Interviewer: How does a small protein grip a site where greasy side chains and a strand's backbone lie among charged groups? The target is a histidine phosphatase family protein from an Acidimicrobiia bacterium.

Its sequence is: MSAVLFLRHAKSDWNAGATEDLSRPLATRGRAAATAVGSFLAENGHIPNLVLCSPAVRARQTVEFALAAGDWTCPIEIVDELYYGTVDDMVTLACRRQVPLLMLVGHEPTMSSALEYLTGAELRMPTGALARVNLNSDNSGELVWLIPPRLLTDG

The starting 64-residue minibinder is: MIKNPEYSIFFVSKDKEDLKEALKILEKLAKKQGKEAYANRPPPDGLPAKSFTIKEFKEYVEKL

Predicted structure:
């Protein structure tokens, strides 16, 4: 049995002067949320065996801050399909990487659509939200929890 | 109806072991924050949205 963590990149900064969408960095609140995700994962024994991350700067920074906060490491692969691909691409990535705990870092609306396809859950993922799906042998999934960022951040 | 979505977890699993994990996490996060938090079941096929307090969610999980 395997599990997949779905992480929507944290809040980005539209005012940072980025000329392309790919290069738009995290905002200050986004960095705080990514830090909170990283600490949560370390404190709850959810350190991923592998991270597949969108090439977007905001996604890579989300992973960077999470690793730093949790003081953990794992292999990280940049996967173009997490930025350019379809819902079906994301579902395929989630189901075909054979590790005990996989994390995907990506974008809306693709991520909520993949979650609905796998689990039936009709919901949105705010930036910085983290979801755990336990995969069944038939590649359907059970949404165990989705945690919005404000529940993770110190108030 | 969904209560306080920013201070809640969301779930649709019906597996008791899954939901024991969700309950442990919700209790830990609520205690750390010092705030009331909820478990929310979004509207899947055939079931309306439902919000559970931590006490109600614990009872729900125990009865599975």
């Amino acid at each position: 049995m395997s599990a997949v963590l779905f992480l929507r990149h944290a809040k980005s900064d539209w005012n940072a002067g980025a000329t392309e969408d790919l290069s738009r960095p995290l905002a200050t609140r986004g960095r705080a949320a990514a830090t909170a995700v990283g600490s949560f994962l370390a404190e709850n024994g959810h350190i991923p065996n592998l991270v597949l991350c969108s090439p977007a700067v905001r996604a890579r920074q989300t992973v960077e801050f999470a690793l730093a906060a949790g003081d953990w490491t794992c292999p990280i692969e940049i996967v173009d399909e997490l930025y350019y691909g379809t819902v079906d691409d994301m579902v395929t990535l989630a189901c075909r990487r054979q590790v005990p705990l996989l994390m995907l870092v990506g974008h809306e609306p693709t991520m909520s659509s993949a979650l609905e396809y796998l689990t039936g859950a009709e919901l949105r993922m705010p930036t910085g939200a983290l979801a755990r799906v336990n995969l069944n042998s038939d590649n359907s999934g059970e949404l165990v929890w989705l945690i919005p960022p404000r529940l993770l951040t110190d108030g | 109806m969904i209560k306080n979505p920013e201070y809640s977890i969301f779930f649709v699993s019906k597996d008791k072991e899954d939901l024991k994990e969700a309950l442990k996490i919700l209790e830990k996060l609520a205690k750390k924050q010092g705030k009331e938090a909820y478990a929310n079941r979004p509207p899947p096929d055939g079931l309306p949205a439902k919000s559970f307090t931590i006490k109600e969610f614990k009872e729900y999980v125990e009865k599975l």

Designer: It has to cover the greasy parts while leaving polar groups with partners or water. Every structure and outcome here is computed, and none is measured. Each trial makes one swap in the incumbent, the best binder so far.

Interviewer: Lys32, in the binder's first helix, forms a salt bridge with target Glu43. True or false: Lys32Val costs binding.

Designer: True, the predicted loss is large, and the variant has no reliable docked position. Valine cannot pair with glutamate and is less comfortable in a helix; either could contribute.

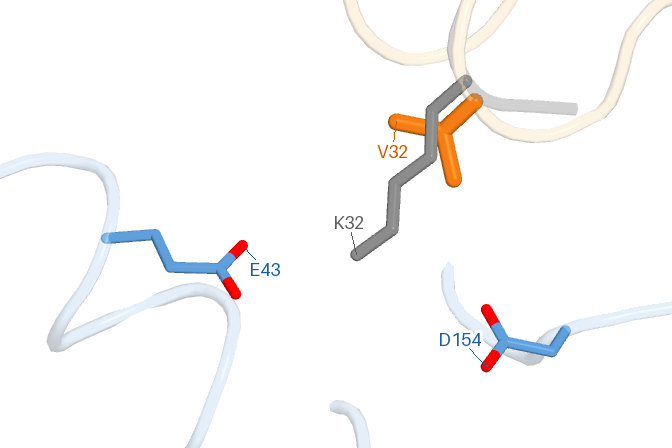
Lys32Val laid onto the earlier design's pose near target Glu43 and Asp154, with the old side chain gray, the new orange and target residues blue. The close-ups each come from a single predicted structure, whose polar contacts are dashed; the text goes by what most predictions agree on, which may be fewer bonds.

Interviewer: Glu21, in the same helix, hydrogen-bonds to target His46 and Trp145 and pairs with Arg132. How does binding shift with Glu21Gln?

Designer: Predicted binding holds level. Glutamine loses the salt bridge but keeps both hydrogen bonds and still rests against Arg132, so the charge seems dispensable.

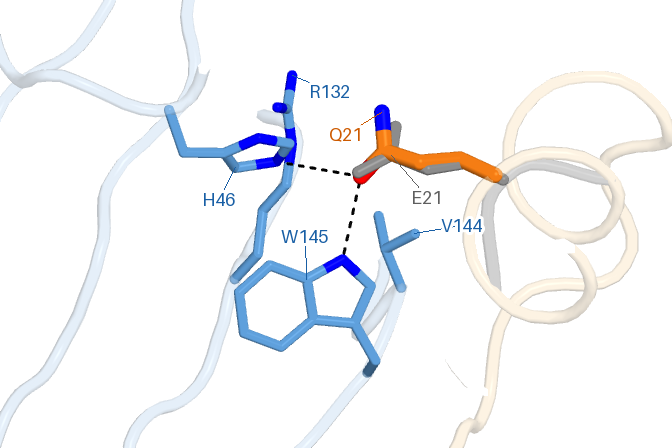
Glu21Gln with target His46, Arg132, Val144 and Trp145.

Interviewer: Phe11, on the binder's first strand, only grazes target Leu143 and Val144. Does Phe11Ile improve complementarity?

Designer: No, predicted binding worsens. Isoleucine just brushes Val144. Nearby binder residues gain packing while binder Leu29 loses target Ile147, which offers no clear explanation.

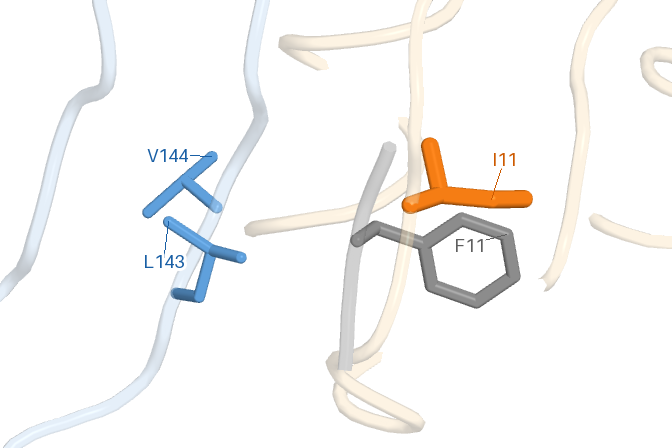
Phe11Ile with target Leu143 and Val144.

Interviewer: Binder loop residue Glu6 lies against target Arg150 in a salt bridge. True or false: Glu6Asn weakens binding.

Designer: False, binding is predicted to be retained. Asparagine still packs against Arg150, and a backbone hydrogen bond to target Leu151 appears, perhaps offsetting the lost charge pair.

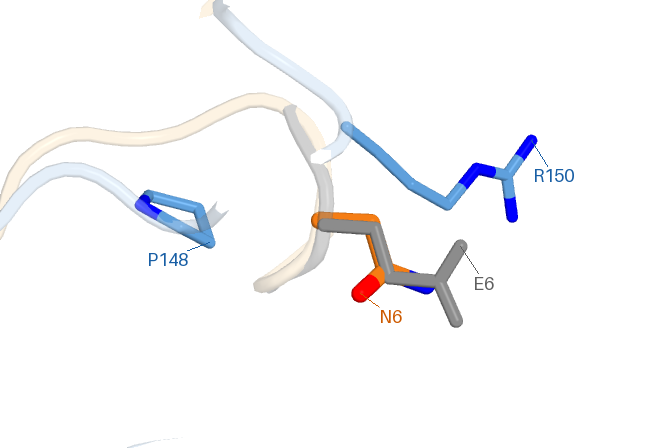
Glu6Asn with target Pro148 and Arg150.

Interviewer: Back to Phe11, at the fringe of target Leu143 and Val144. Which way does Phe11Tyr move binding?

Designer: Neither way, in the prediction. Tyrosine makes the same glancing contacts, and binder Phe10 picks up target Leu123. Keeping the ring may be what counts.

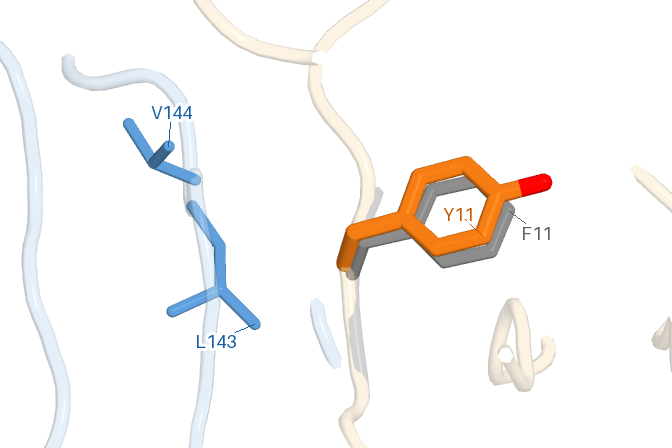
Phe11Tyr with target Leu143 and Val144.

Interviewer: Does Phe11Leu improve on that ring's light contact with the same two residues?

Designer: No, computed binding falls sharply. Leucine still grazes both, though binder Ala22 loses target Trp145. With isoleucine also unfavorable and tyrosine tolerated, I infer that an aromatic ring supports the binder's own structure here.

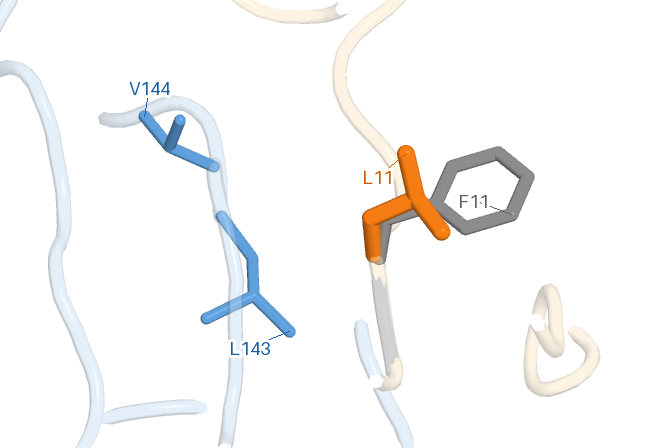
Phe11Leu with target Leu143 and Val144.

Interviewer: Leu29, in the binder's first helix, nestles among target Phe40, Ile147, Leu151 and Leu152. True or false: Leu29Phe costs binding.

Designer: True, a loss is predicted. Phenylalanine keeps the others but misses Ile147, and binder Lys28 trades its hydrogen bond to target Asn44 for a salt bridge with Glu43. The bulkier ring probably fits this patch less well.

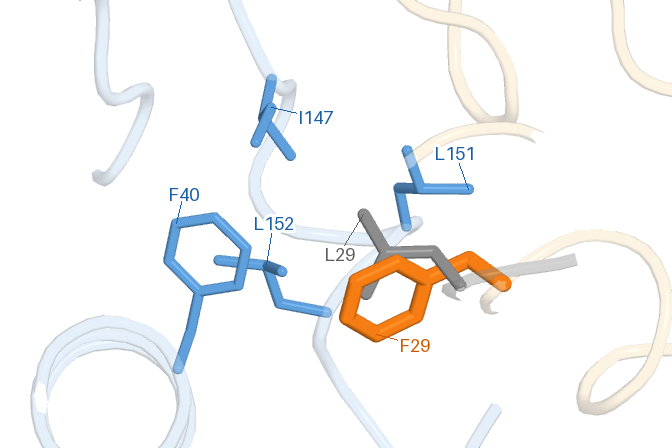
Leu29Phe with target Phe40, Ile147, Leu151 and Leu152.

Interviewer: Binder loop residue Tyr7 skims target Arg150 and Leu151. How does binding shift, if at all, with Tyr7His?

Designer: It doesn't shift appreciably in the model. Histidine skims the same pair, suggesting that either ring serves at this edge.

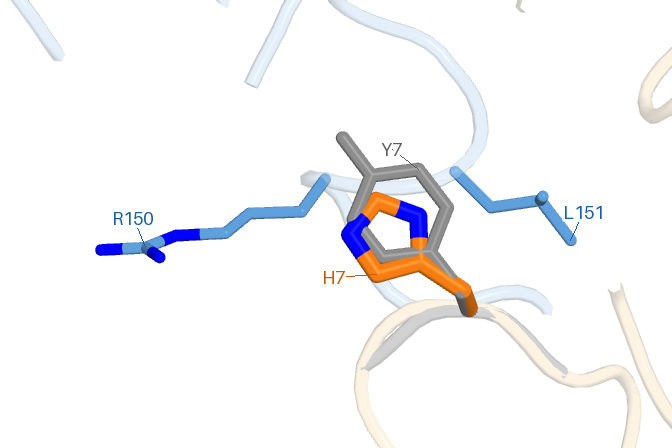
Tyr7His with target Arg150 and Leu151.

Interviewer: Leu19, in the binder's first helix, scarcely reaches target Val144. Does Leu19Met improve the fit?

Designer: No, predicted binding is about unchanged. Methionine does pack against Val144, but binder Ser13 loses its backbone bond to target Leu143, and binder Ala22 loses Trp145. The gain and losses may cancel.

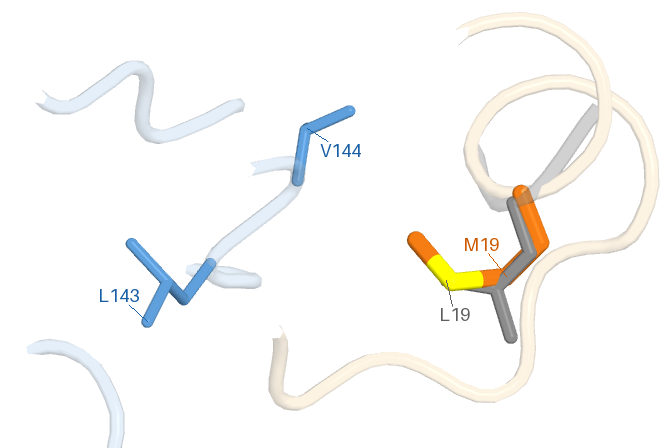
Leu19Met with target Leu143 and Val144.

Interviewer: Phe10, on the binder's strand, packs against target Leu146 and shares a backbone hydrogen bond with it. True or false: Phe10Pro loses binding.

Designer: True, and the modelled loss is large. Proline keeps both kinds of contact and adds target Leu123, so the contacts don't explain it. It does lack a backbone NH and restricts the chain, which could strain a strand.

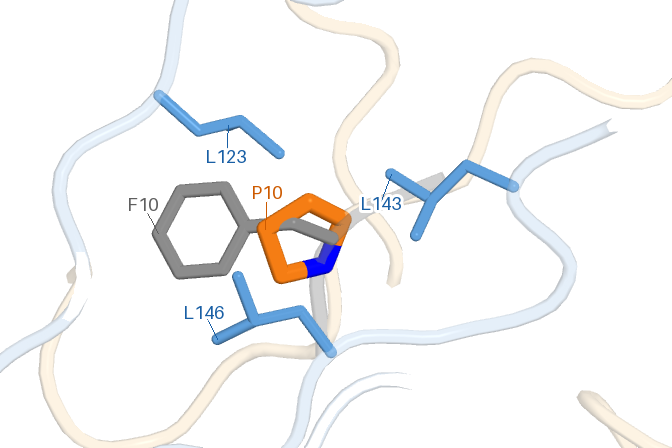
Phe10Pro with target Leu123, Leu143 and Leu146.

Interviewer: And how does binding move when Phe10Met replaces that same ring against target Leu146?

Designer: The prediction stays about level. Methionine gives up the packing but keeps the backbone bond. Taken with proline, this suggests that a strand-friendly backbone matters more here than the ring.

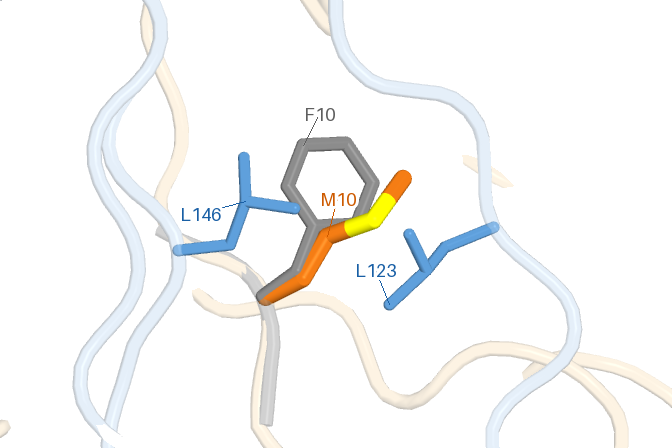
Phe10Met with target Leu123 and Leu146.

Interviewer: Val12, in the loop after the binder's strand, touches target Thr119, Ala121 and Leu143, with a backbone bond to the last. Does Val12Thr improve complementarity?

Designer: Yes, predicted binding improves, and this becomes the incumbent. Threonine loses Thr119 and keeps the rest. No new contact accounts for the gain, though a hydroxyl on a valine-like shape may suit a partly exposed spot.

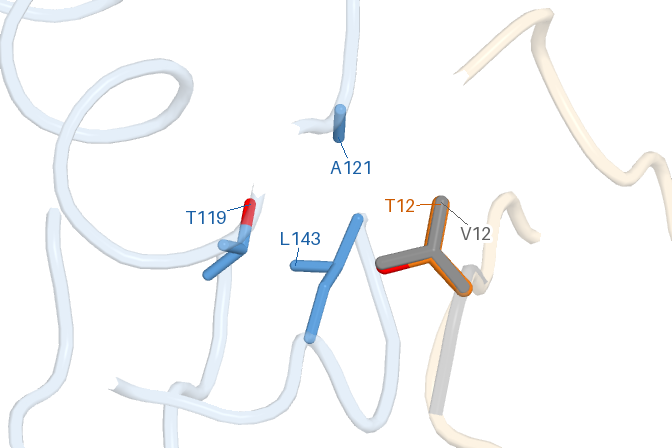
Val12Thr with target Thr119, Ala121 and Leu143.

Interviewer: Binder loop residue Asp45 sits near the like charge of target Glu122. True or false: Asp45Tyr costs binding.

Designer: False, computed binding is retained. Tyrosine removes the like-charge pairing and just brushes target Gly120, while binder Lys35 pairs with target Asp154. The repulsion was probably mild.

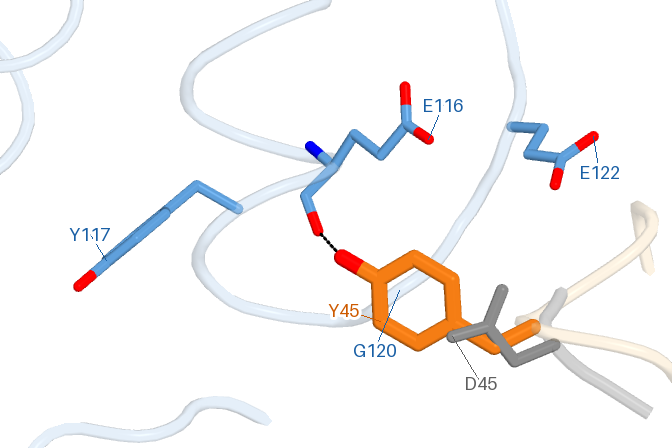
Asp45Tyr with target Glu116, Tyr117, Gly120 and Glu122.

Interviewer: Binder loop residue Ser13 rests on target Glu142 and makes a backbone bond with Leu143. What shift comes with Ser13Thr?

Designer: Essentially none is predicted. Threonine keeps the bond and packs against Leu143 and Val144 instead, while binder Ala22 loses target Trp145. Contacts seem to be exchanged without net benefit.

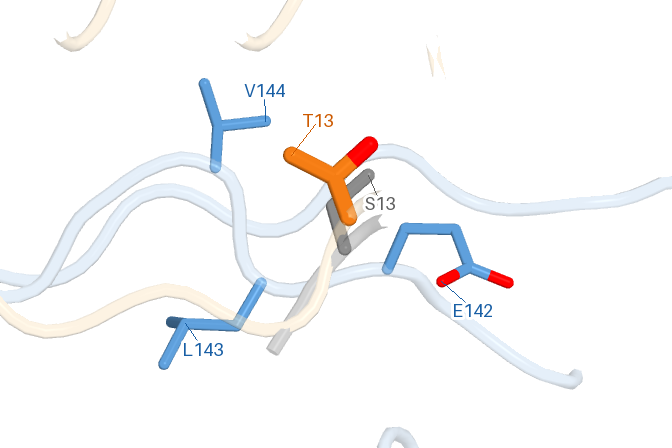
Ser13Thr with target Glu142, Leu143 and Val144.

Interviewer: Gln33, in the binder's first helix, hydrogen-bonds to the backbone of target Leu151 and packs against it and Asp154. Does Gln33Leu make a better match?

Designer: Yes, modelled binding improves, so it joins Thr12 in the incumbent. Leucine keeps only the Asp154 contact, and binder Lys32 settles against target Gly155. The contacts don't clearly explain this; leucine may steady the helix or be cheaper to strip of water.

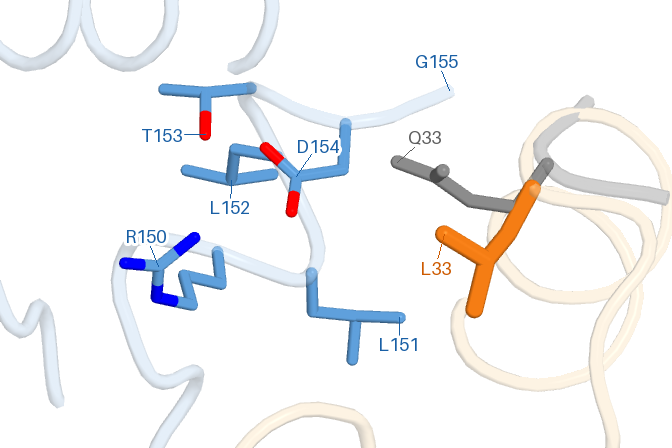
Gln33Leu with the target stretch from Arg150 to Gly155.

Interviewer: Binder loop residue Pro44 leans on target Glu122. True or false: Pro44Val sacrifices binding.

Designer: False, it is predicted to gain binding, and the incumbent takes this swap too. Valine packs against target Gly120 and Ala121, and binder Pro43 takes over the packing on Glu122, although binder Ala22 loses Val144. Freed from one proline, the loop may lie closer to those small residues.

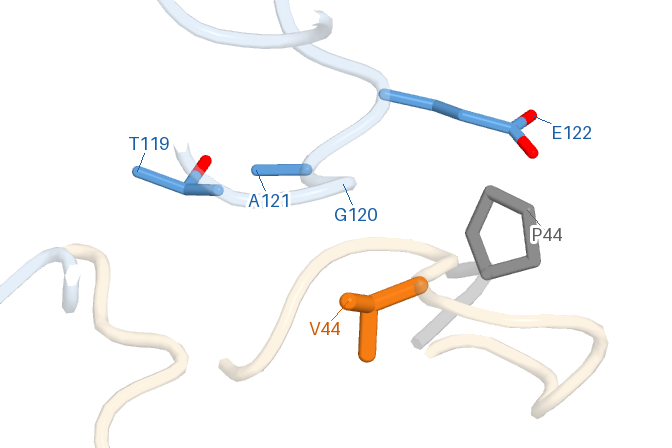
Pro44Val with target Thr119, Gly120, Ala121 and Glu122.

Interviewer: Binder Glu6 now has a backbone bond to target Leu151, besides its packing and salt bridge with Arg150. How does binding shift with Glu6Thr?

Designer: It is expected to stay about the same. Threonine keeps only the packing against Arg150, so neither polar link looks essential.

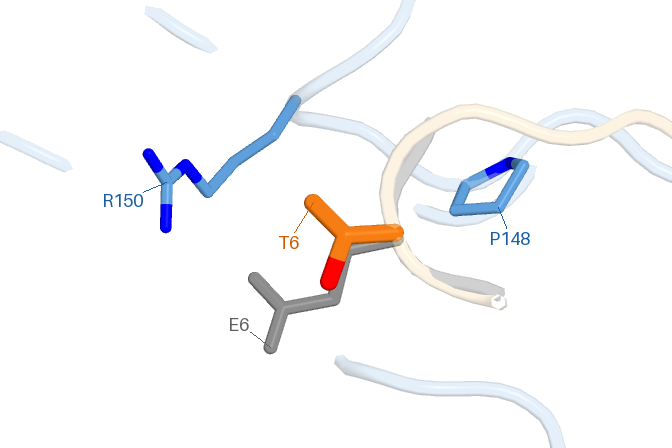
Glu6Thr with target Pro148 and Arg150.

Interviewer: Does Glu6Lys, reversing the charge that pairs with target Arg150, improve complementarity?

Designer: No, predicted binding is much as before. Lysine keeps the packing and backbone bond despite the like charge, while binder Tyr7 loses a hydrogen bond to Arg150. Water probably screens charges at this position.

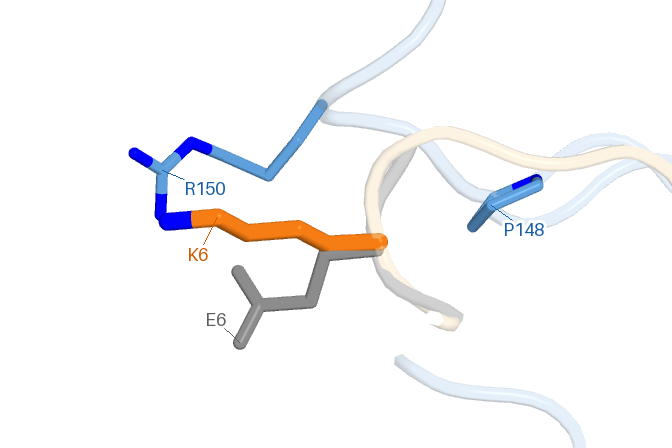
Glu6Lys with target Pro148 and Arg150.

Interviewer: Which design comes out best overall?

Designer: The one carrying Val12Thr/Gln33Leu/Pro44Val. It is predicted to bind far better than the start, with a confidently modelled interface.

Its sequence is: MIKNPEYSIFFTSKDKEDLKEALKILEKLAKKLGKEAYANRPPVDGLPAKSFTIKEFKEYVEKL

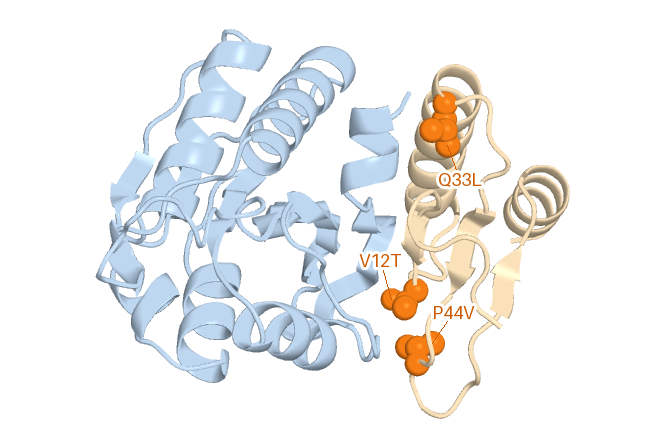
The final complex, target pale blue and binder pale orange, with side chains that differ from the start as orange spheres.

Interviewer: So what does this target want from a binder?

Designer: The predictions favor backbone pairing from binder Phe10, Thr12 and Ser13 to target Leu146 and Leu143, alongside a helix whose Ala22, Ile25 and Leu29 cover target Trp145, Phe40 and the neighboring aliphatic patch. Binder Asp18, Glu21 and Lys28 add a rim of hydrogen bonds, and glutamine serves as well at 21.

In the binder, they favor an aromatic ring at 11, threonine at 12, leucine at 29 and 33, and valine at 44. Lysine is preferred to valine at 32, although the final model lacks its salt bridge to target Glu43. Charge matters little at 6 or 45. They argue against proline at 10, leucine or isoleucine at 11, and phenylalanine at 29.